# Reshaping an antibody against a Bastillevirus DUF86 protein

The target, a DUF86 domain-containing protein from Bastillevirus, offers a helical surface where leucines and isoleucines lie among acidic and amide side chains. A binder has to cover the greasy patches without stranding their polar neighbors, since burying a polar group costs energy unless it finds a partner.

Target sequence: MRSLQEWADFFVEKQDAALNIVNDPDAEYTKKYLALGDIKACNILITHLDLILDTAKEDEYIDRVERLIERFQGNADINIRNAVSEFKRYGRPVYDVDTYEVIFDLGVVKLLKEILDDLGFRKLFSEIIDK

Starting antibody Fv: VH: EVKLEESGGGLVQPGGSMKLSCVASGFKSIYSRINWVRQSPEKGLEWVAEIRNKAKGDVTYYAESVKGRFTISSDKSKRSVYLQMNNLRAEDTGIYFCSLKKAYYLYWGQGTLVTVSS VL: QAVVTQESALTTSPGETVTLTCRSSTGFGIYFFDVNWVQEKPDHLFTGLIGGTSNRMPGVPARFSGSLIGDKAALTITGAQTDDEAIYFCALIGVRHTVFGGGTKLTVL

Here is the predicted structure of the unmutated complex.
Amino acid sequence: MRSLQEWADFFVEKQDAALNIVNDPDAEYTKKYLALGDIKACNILITHLDLILDTAKEDEYIDRVERLIERFQGNADINIRNAVSEFKRYGRPVYDVDTYEVIFDLGVVKLLKEILDDLGFRKLFSEIIDK
Amino acid sequence: EVKLEESGGGLVQPGGSMKLSCVASGFKSIYSRINWVRQSPEKGLEWVAEIRNKAKGDVTYYAESVKGRFTISSDKSKRSVYLQMNNLRAEDTGIYFCSLKKAYYLYWGQGTLVTVSS
Amino acid sequence: QAVVTQESALTTSPGETVTLTCRSSTGFGIYFFDVNWVQEKPDHLFTGLIGGTSNRMPGVPARFSGSLIGDKAALTITGAQTDDEAIYFCALIGVRHTVFGGGTKLTVL
Repeated sequence: MRSLQEWADFFVEKQDAALNIVNDPDAEYTKKYLALGDIKACNILITHLDLILDTAKEDEYIDRVERLIERFQGNADINIRNAVSEFKRYGRPVYDVDTYEVIFDLGVVKLLKEILDDLGFRKLFSEIIDK
Repeated sequence: EVKLEESGGGLVQPGGSMKLSCVASGFKSIYSRINWVRQSPEKGLEWVAEIRNKAKGDVTYYAESVKGRFTISSDKSKRSVYLQMNNLRAEDTGIYFCSLKKAYYLYWGQGTLVTVSS
Repeated sequence: QAVVTQESALTTSPGETVTLTCRSSTGFGIYFFDVNWVQEKPDHLFTGLIGGTSNRMPGVPARFSGSLIGDKAALTITGAQTDDEAIYFCALIGVRHTVFGGGTKLTVL
């Protein structure tokens, strides 16, 4: 199982990689905004790992991280659905503050799905080993 | 709880060197970000350097104005962070603060005065 | 490089509500940074007030609140007190660096 420190290291590495994409003058527009979403998600997740350290018992850490990730994915899904509804209403993409927020939320959802898939895989192996 | 205490400031001539210390205690953190920040009347608050603890060793970042002249380091056994300042200039004069970013919050020490003057 | 802009000075009266703002040179700088508010009192006494845009540090009075208003971060003091006379800095804490605003001198008359 991944410790809180291993989770923090993972999020920091994701932030560093995303920042390099944002700063790359040759990177495509869409790729930069997805990377900005990754930075946002990782910053929030790192912050909450410290809160988990302060408020939870060690045997609760993994469950608290899973719930945290699921909550942020749920929030990002709502924002994406609202943006899709607005797009259908106007019939074309809108490049303004709301458009950037949607792109950021797509980056957040992508990263959180990768994390949740990894957690699901580890949970399945844990159940197999216990049996 | 969190306690940050700076020391090592004083008067130094241009071109000289000085080492600041910060003792940081009273907290647990999985991702420690400790900064040096300085204040002067001309520039207000200016971020100087940051050190981060990682599993595979510390990572450091510097403001462009001090890069190559200043070195931030840590000694975990003494719960201390240091700022080695070389080739000091008049514009480096200010009050130097140790600052910790933990969860949402910034914690501050009391500061130590560095005066670079003939 | 991001430039952080704050009002240079504001004046209010005891009991009034006052709002201080903080803007990055780009509209998206605020959304990507961890926004903190810091109070400076004489003699160079710095105290964290708010982090993560809206999370009050333990022990900070409830009259202090943080929010986003459009592309700005905002610090609101609801029912200002004479003791709130201070300089207030916003800090944009990034992935590899931190940027401070110029500070707002709040006078309470």

HC and LC mark the antibody's heavy and light chains, each numbered sequentially rather than by an antibody convention; residues without either label belong to the target. All structures and binding outcomes here are computed, not measured. Each mutant is built on the best design so far and compared with it.

## LC V95F/R96K

Under LC V95F/R96K, predicted binding is far worse. In CDR-L3, LC Val95 nestles against Gln15, Leu19 and Ile39, while LC Arg96 forms a salt bridge with Asp16, hydrogen-bonds to Asn20 and rests against Leu19. The phenylalanine loses Leu19, and the lysine keeps only Leu19. Lysine preserves the charge but lacks arginine's broad array of hydrogen-bond donors, which may account for part of the loss.

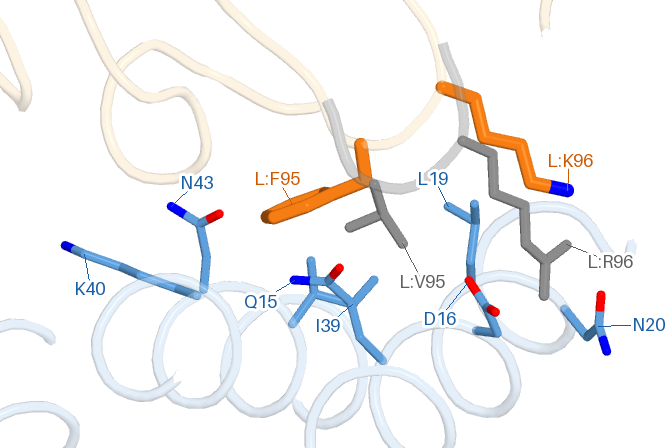
LC V95F/R96K near Gln15, Asp16, Leu19, Asn20 and Ile39, with old side chains gray, new ones orange and target residues blue. These views use one predicted model apiece and draw its polar contacts as dashes; only those that persist from model to model count as bonds in the text.

## HC K102H, LC V95L

After HC K102H and LC V95L, the antibody is predicted to hold the target more loosely. HC Lys102, in CDR-H3, forms a salt bridge with Asp54; histidine, usually neutral, merely touches it. LC Leu95 keeps Gln15 and Leu19 but loses Ile39. CDR-H1 also shifts, gaining backbone hydrogen bonds to Asp54 while giving up contacts with Leu53 and Ile46.

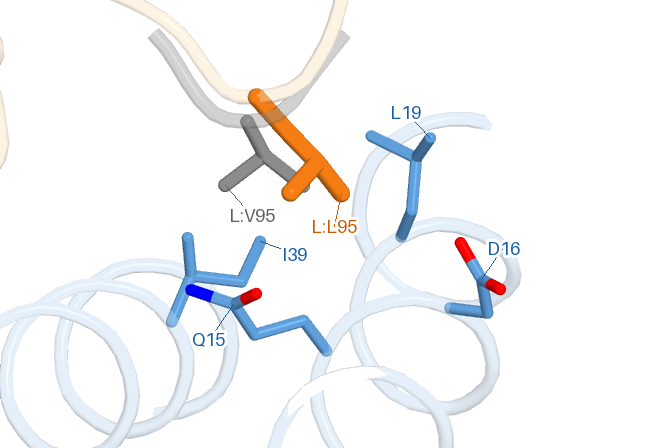
LC V95L beside Gln15, Asp16, Leu19 and Ile39.

## HC Y104L, LC F28S

The mutant bearing HC Y104L and LC F28S falls far short in the prediction, with no reliable bound structure. HC Tyr104 in CDR-H3 lies against Thr47 and Leu51 and hydrogen-bonds to His48; leucine has neither its ring nor its hydroxyl. LC Phe28 in CDR-L1 has no consistent target contact, so the tyrosine is the more obvious suspect, though the swaps are not separated.

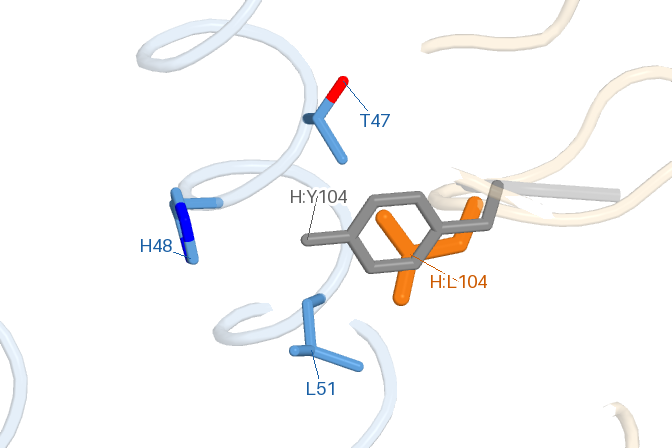
HC Y104L beside Thr47, His48 and Leu51.

## HC K28D, LC D34N

Once HC K28D and LC D34N are introduced, the predicted interaction weakens sharply and the docking becomes uncertain. HC Lys28 in CDR-H1 only grazes Leu53 and Asp54, as LC Asp34 in CDR-L1 does Asn43. Such faint contacts explain little, although a new carboxylate near Asp54 could be repelled.

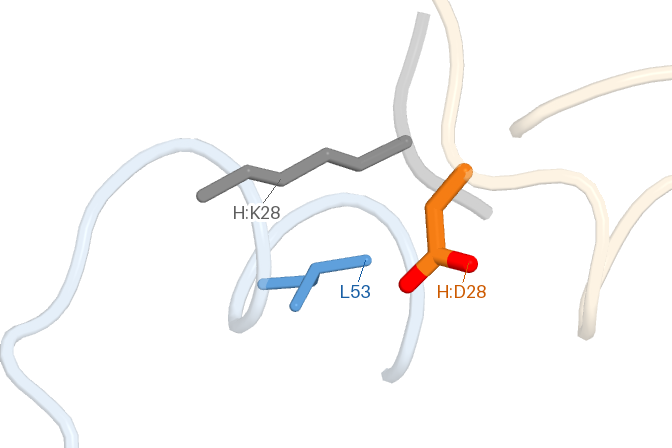
HC K28D near Leu53, with the mutant overlaid on the earlier design's pose.

## HC Y104Q, LC V95N

Under HC Y104Q and LC V95N, computed binding is much worse, and no dependable pose emerges. Amides replace the tyrosine covering Leu51 and the valine covering Leu19 and Ile39. Polar groups are probably poor substitutes against these hydrocarbon surfaces.

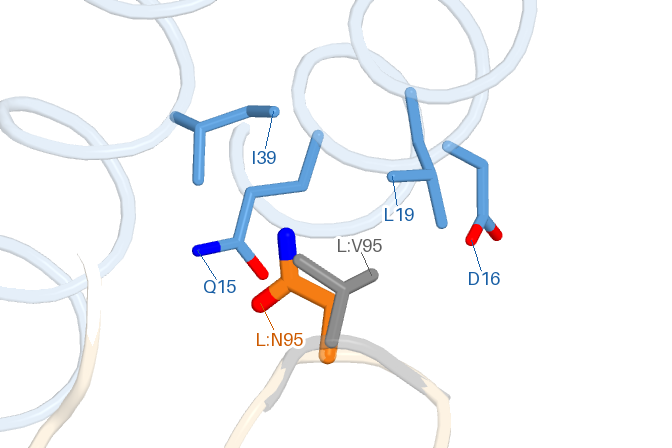
LC V95N near Gln15, Asp16, Leu19 and Ile39, superimposed on the earlier design's pose.

## LC F28L/F32V

After LC F28L/F32V, the modelled grip is about as tight as that of the best design so far. LC Val32 keeps the phenylalanine's contacts with Leu36 and Phe104, adds Ile39 and makes a backbone hydrogen bond to Asn43. LC Leu28 now reaches Tyr33, Tyr100 and Phe104, and LC Phe33 meets Ile39. CDR-L1 seems to tolerate other hydrophobic shapes, but extra contacts need not bring a gain. The starting design stays.

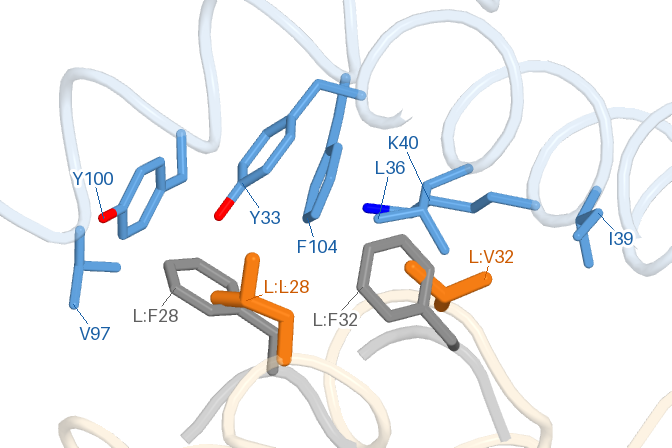
LC F28L/F32V among Tyr33, Leu36, Ile39, Tyr100 and Phe104.

## HC R52G/K102A

The mutant bearing HC R52G/K102A performs far worse in the model, which cannot place it with confidence. Alanine cannot form HC Lys102's salt bridge with Asp54. HC Arg52 only brushes Val12, but glycine might also loosen CDR-H2.

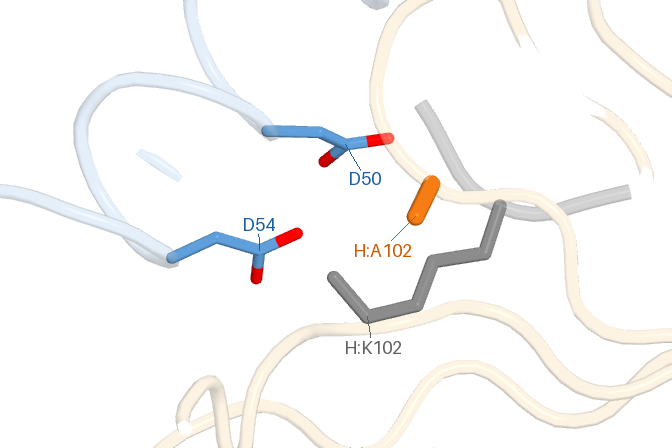
HC K102A beside Asp50 and Asp54.

## HC K28L, LC V95Q

Once HC K28L and LC V95Q are in place, predicted binding drops steeply, leaving no trustworthy pose. The HC swap removes a positive charge near Asp54. The LC swap substitutes a longer, polar side chain for the valine against Leu19 and Ile39. Either could contribute.

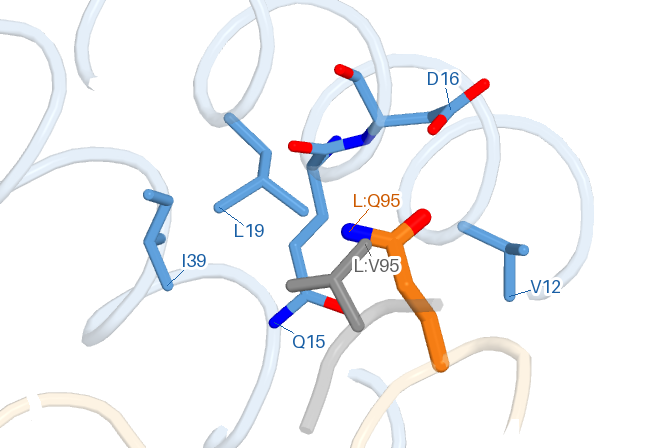
LC V95Q near Val12, Gln15, Asp16, Leu19 and Ile39.

## HC K102A, LC D34R

Under HC K102A and LC D34R, binding is expected to be far worse, with the complex poorly defined. The lysine that pairs with Asp54 is again missing, and a bulky cation replaces the aspartate near Asn43. Adding positive charge elsewhere does not appear to compensate.

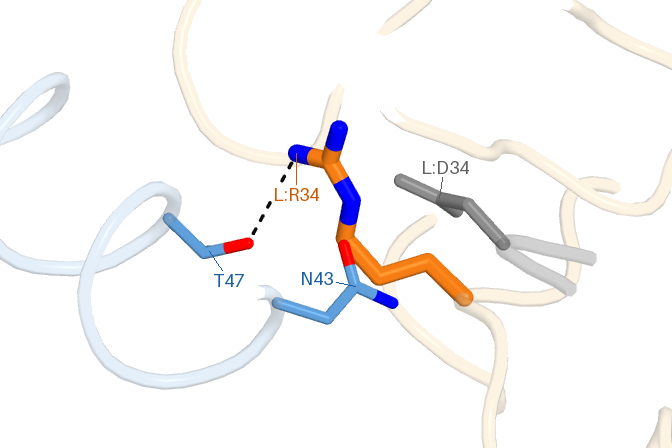
LC D34R near Asn43 and Thr47.

## HC K102V, LC D34T

After HC K102V and LC D34T, the predicted hold is much looser and the pose unresolved. Valine offers Asp54 no countercharge, and threonine removes the charge at LC 34. Every mutant lacking HC Lys102 has fared badly so far, suggesting that its salt bridge matters, although each carries a second swap.

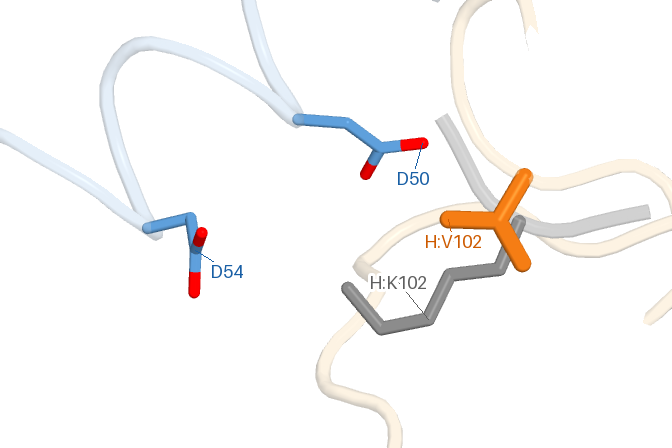
HC K102V beside Asp50 and Asp54.

## HC Y104N, LC V95F

The mutant bearing HC Y104N and LC V95F is predicted to trail far behind, without a credible bound arrangement. Asparagine is probably too small and polar to replace the ring against Thr47 and Leu51. Phenylalanine is hydrophobic like valine, but may be too bulky for the space by Leu19 and Ile39.

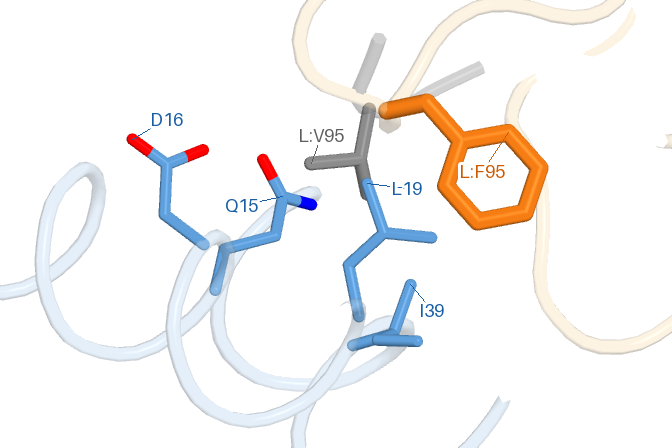
LC V95F beside Gln15, Asp16, Leu19 and Ile39.

## HC Y31K, LC D34S

Once HC Y31K and LC D34S are introduced, the computed interaction weakens greatly, and the antibody's placement is unclear. HC Tyr31 in CDR-H1 leans against Val12 and Ile46, nonpolar surroundings that would poorly accommodate lysine's charge. LC Asp34 may also matter more than its light touch on Asn43 suggests, perhaps by supporting its loop.

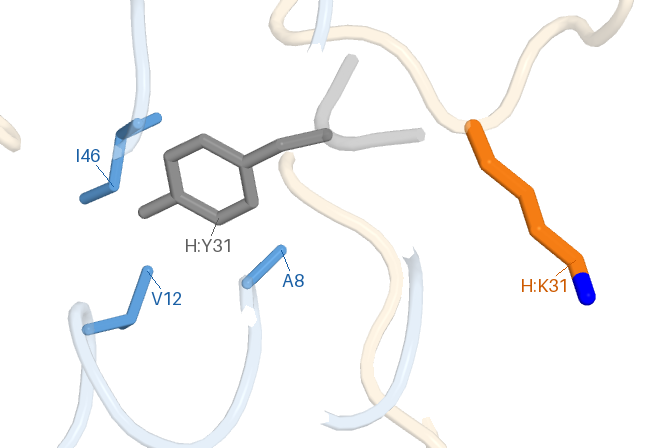
HC Y31K near Ala8, Val12 and Ile46, laid over the earlier design's pose.

## HC Y31F, LC I30L

Under HC Y31F and LC I30L, predicted binding is better. HC Phe31 leaves Val12, keeps Ile46, and reaches Ala8, Leu49, Asp50 and Leu53. Shedding the hydroxyl plausibly lets the ring settle into this largely hydrophobic patch. HC Lys28 gains a hydrogen bond to the Leu53 backbone and HC Lys102 presses against Asp50, while HC Ile30 loses its backbone hydrogen bond to Gln5.

Neither isoleucine nor leucine at LC 30 contacts the target consistently, though an indirect effect cannot be excluded. Both swaps are carried forward.

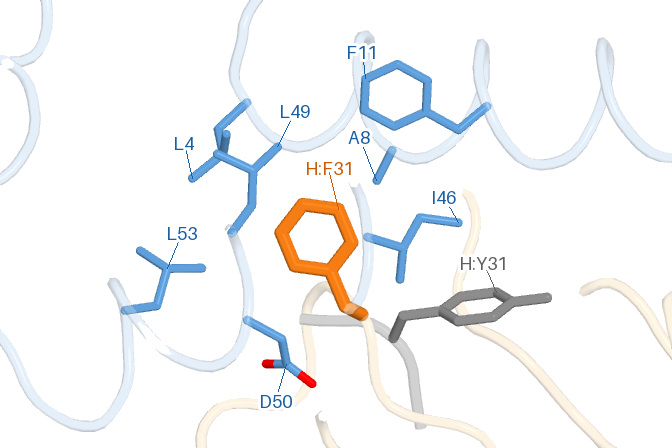
HC Y31F among Leu4, Ala8, Phe11, Ile46, Leu49, Asp50 and Leu53.

## HC K102Y, LC V95K

After HC K102Y and LC V95K, the antibody is predicted to hold on far more loosely than the best design so far, and no convincing pose is found. HC Lys102 now forms salt bridges with both Asp50 and Asp54, which neutral tyrosine cannot do. Meanwhile, LC Lys95 brings charge to the spot where valine covers Leu19 and Ile39. Both swaps seem chemically mismatched.

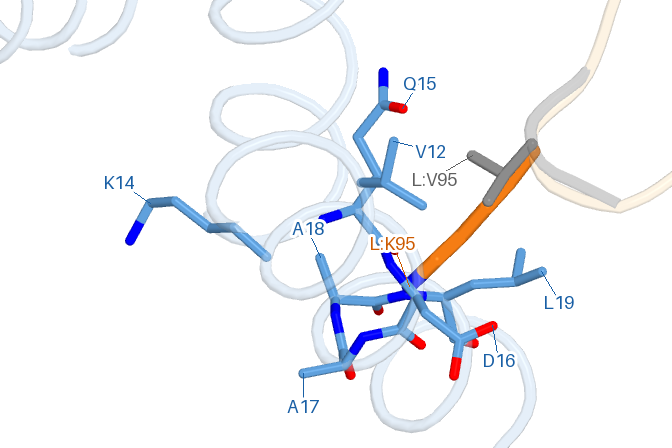
LC V95K near Val12, Gln15, Asp16 and Leu19, overlaid on the earlier design's pose.

## HC A55G, LC Y31H

The mutant bearing HC A55G and LC Y31H outperforms the best design so far in the prediction. In CDR-L1, LC Tyr31 rests against Lys40; histidine instead meets Leu36, Glu101 and Phe104 and hydrogen-bonds to Glu101. Its small polar ring seems suited to this mixed surface.

In CDR-H2, HC Gly55 retains alanine's backbone hydrogen bond to Asp9. Glycine's flexibility may help the loop adjust: HC Lys56 adds a backbone hydrogen bond to Asp9, and HC Arg52 hydrogen-bonds to Gln15. HC Lys28 loses its hydrogen bond to Leu53, and LC Phe32 leaves Leu36. Both swaps are kept, their separate contributions unknown.

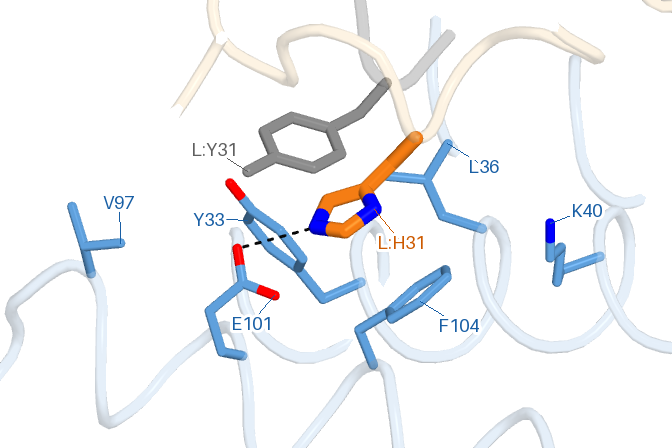
LC Y31H near Leu36, Lys40, Glu101 and Phe104.

## The resulting design

The best design overall combines HC Y31F/A55G with LC I30L/Y31H. It is predicted to bind far better than the starting antibody, with a confidently modelled interface.

Final sequence: VH: EVKLEESGGGLVQPGGSMKLSCVASGFKSIFSRINWVRQSPEKGLEWVAEIRNKGKGDVTYYAESVKGRFTISSDKSKRSVYLQMNNLRAEDTGIYFCSLKKAYYLYWGQGTLVTVSS VL: QAVVTQESALTTSPGETVTLTCRSSTGFGLHFFDVNWVQEKPDHLFTGLIGGTSNRMPGVPARFSGSLIGDKAALTITGAQTDDEAIYFCALIGVRHTVFGGGTKLTVL

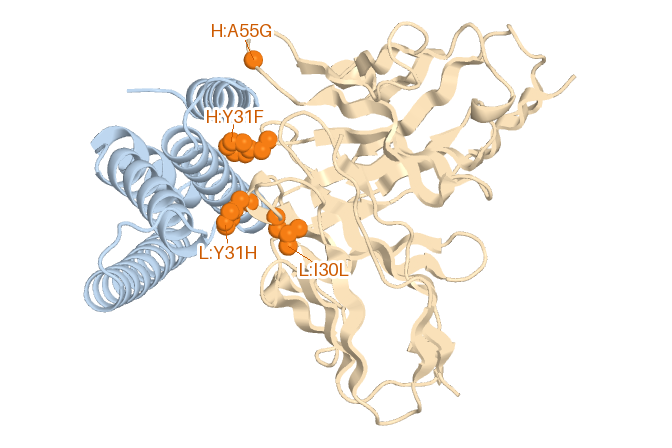
The final complex, with the target pale blue, the antibody pale orange and side chains that differ from the start as orange spheres.

## What this target wants from a binder

The predictions favor hydrophobic side chains of suitable shape on the nonpolar patches: phenylalanine at HC 31 among Leu4, Phe11, Ile46, Leu49 and Leu53; tyrosine at HC 104 against Thr47 and Leu51; and compact valine at LC 95 against Leu19 and Ile39. LC 28 and 32 appear more forgiving, accepting aromatic or aliphatic residues.

Around those patches, they favor specific partners for acidic groups: HC Lys102 for Asp50 and Asp54, LC Arg96 for Asp16, HC Lys54 for Glu13, LC His31 for Glu101, and the CDR-H2 backbone around HC Gly55 for Asp9.

They argue against removing the charge at HC 102, giving up the ring at HC 31 or 104, and putting larger or polar residues at LC 95. Replacing HC Lys28 or LC Asp34 also looks risky despite their modest contacts. Because every swap comes paired with another, these preferences remain inferences.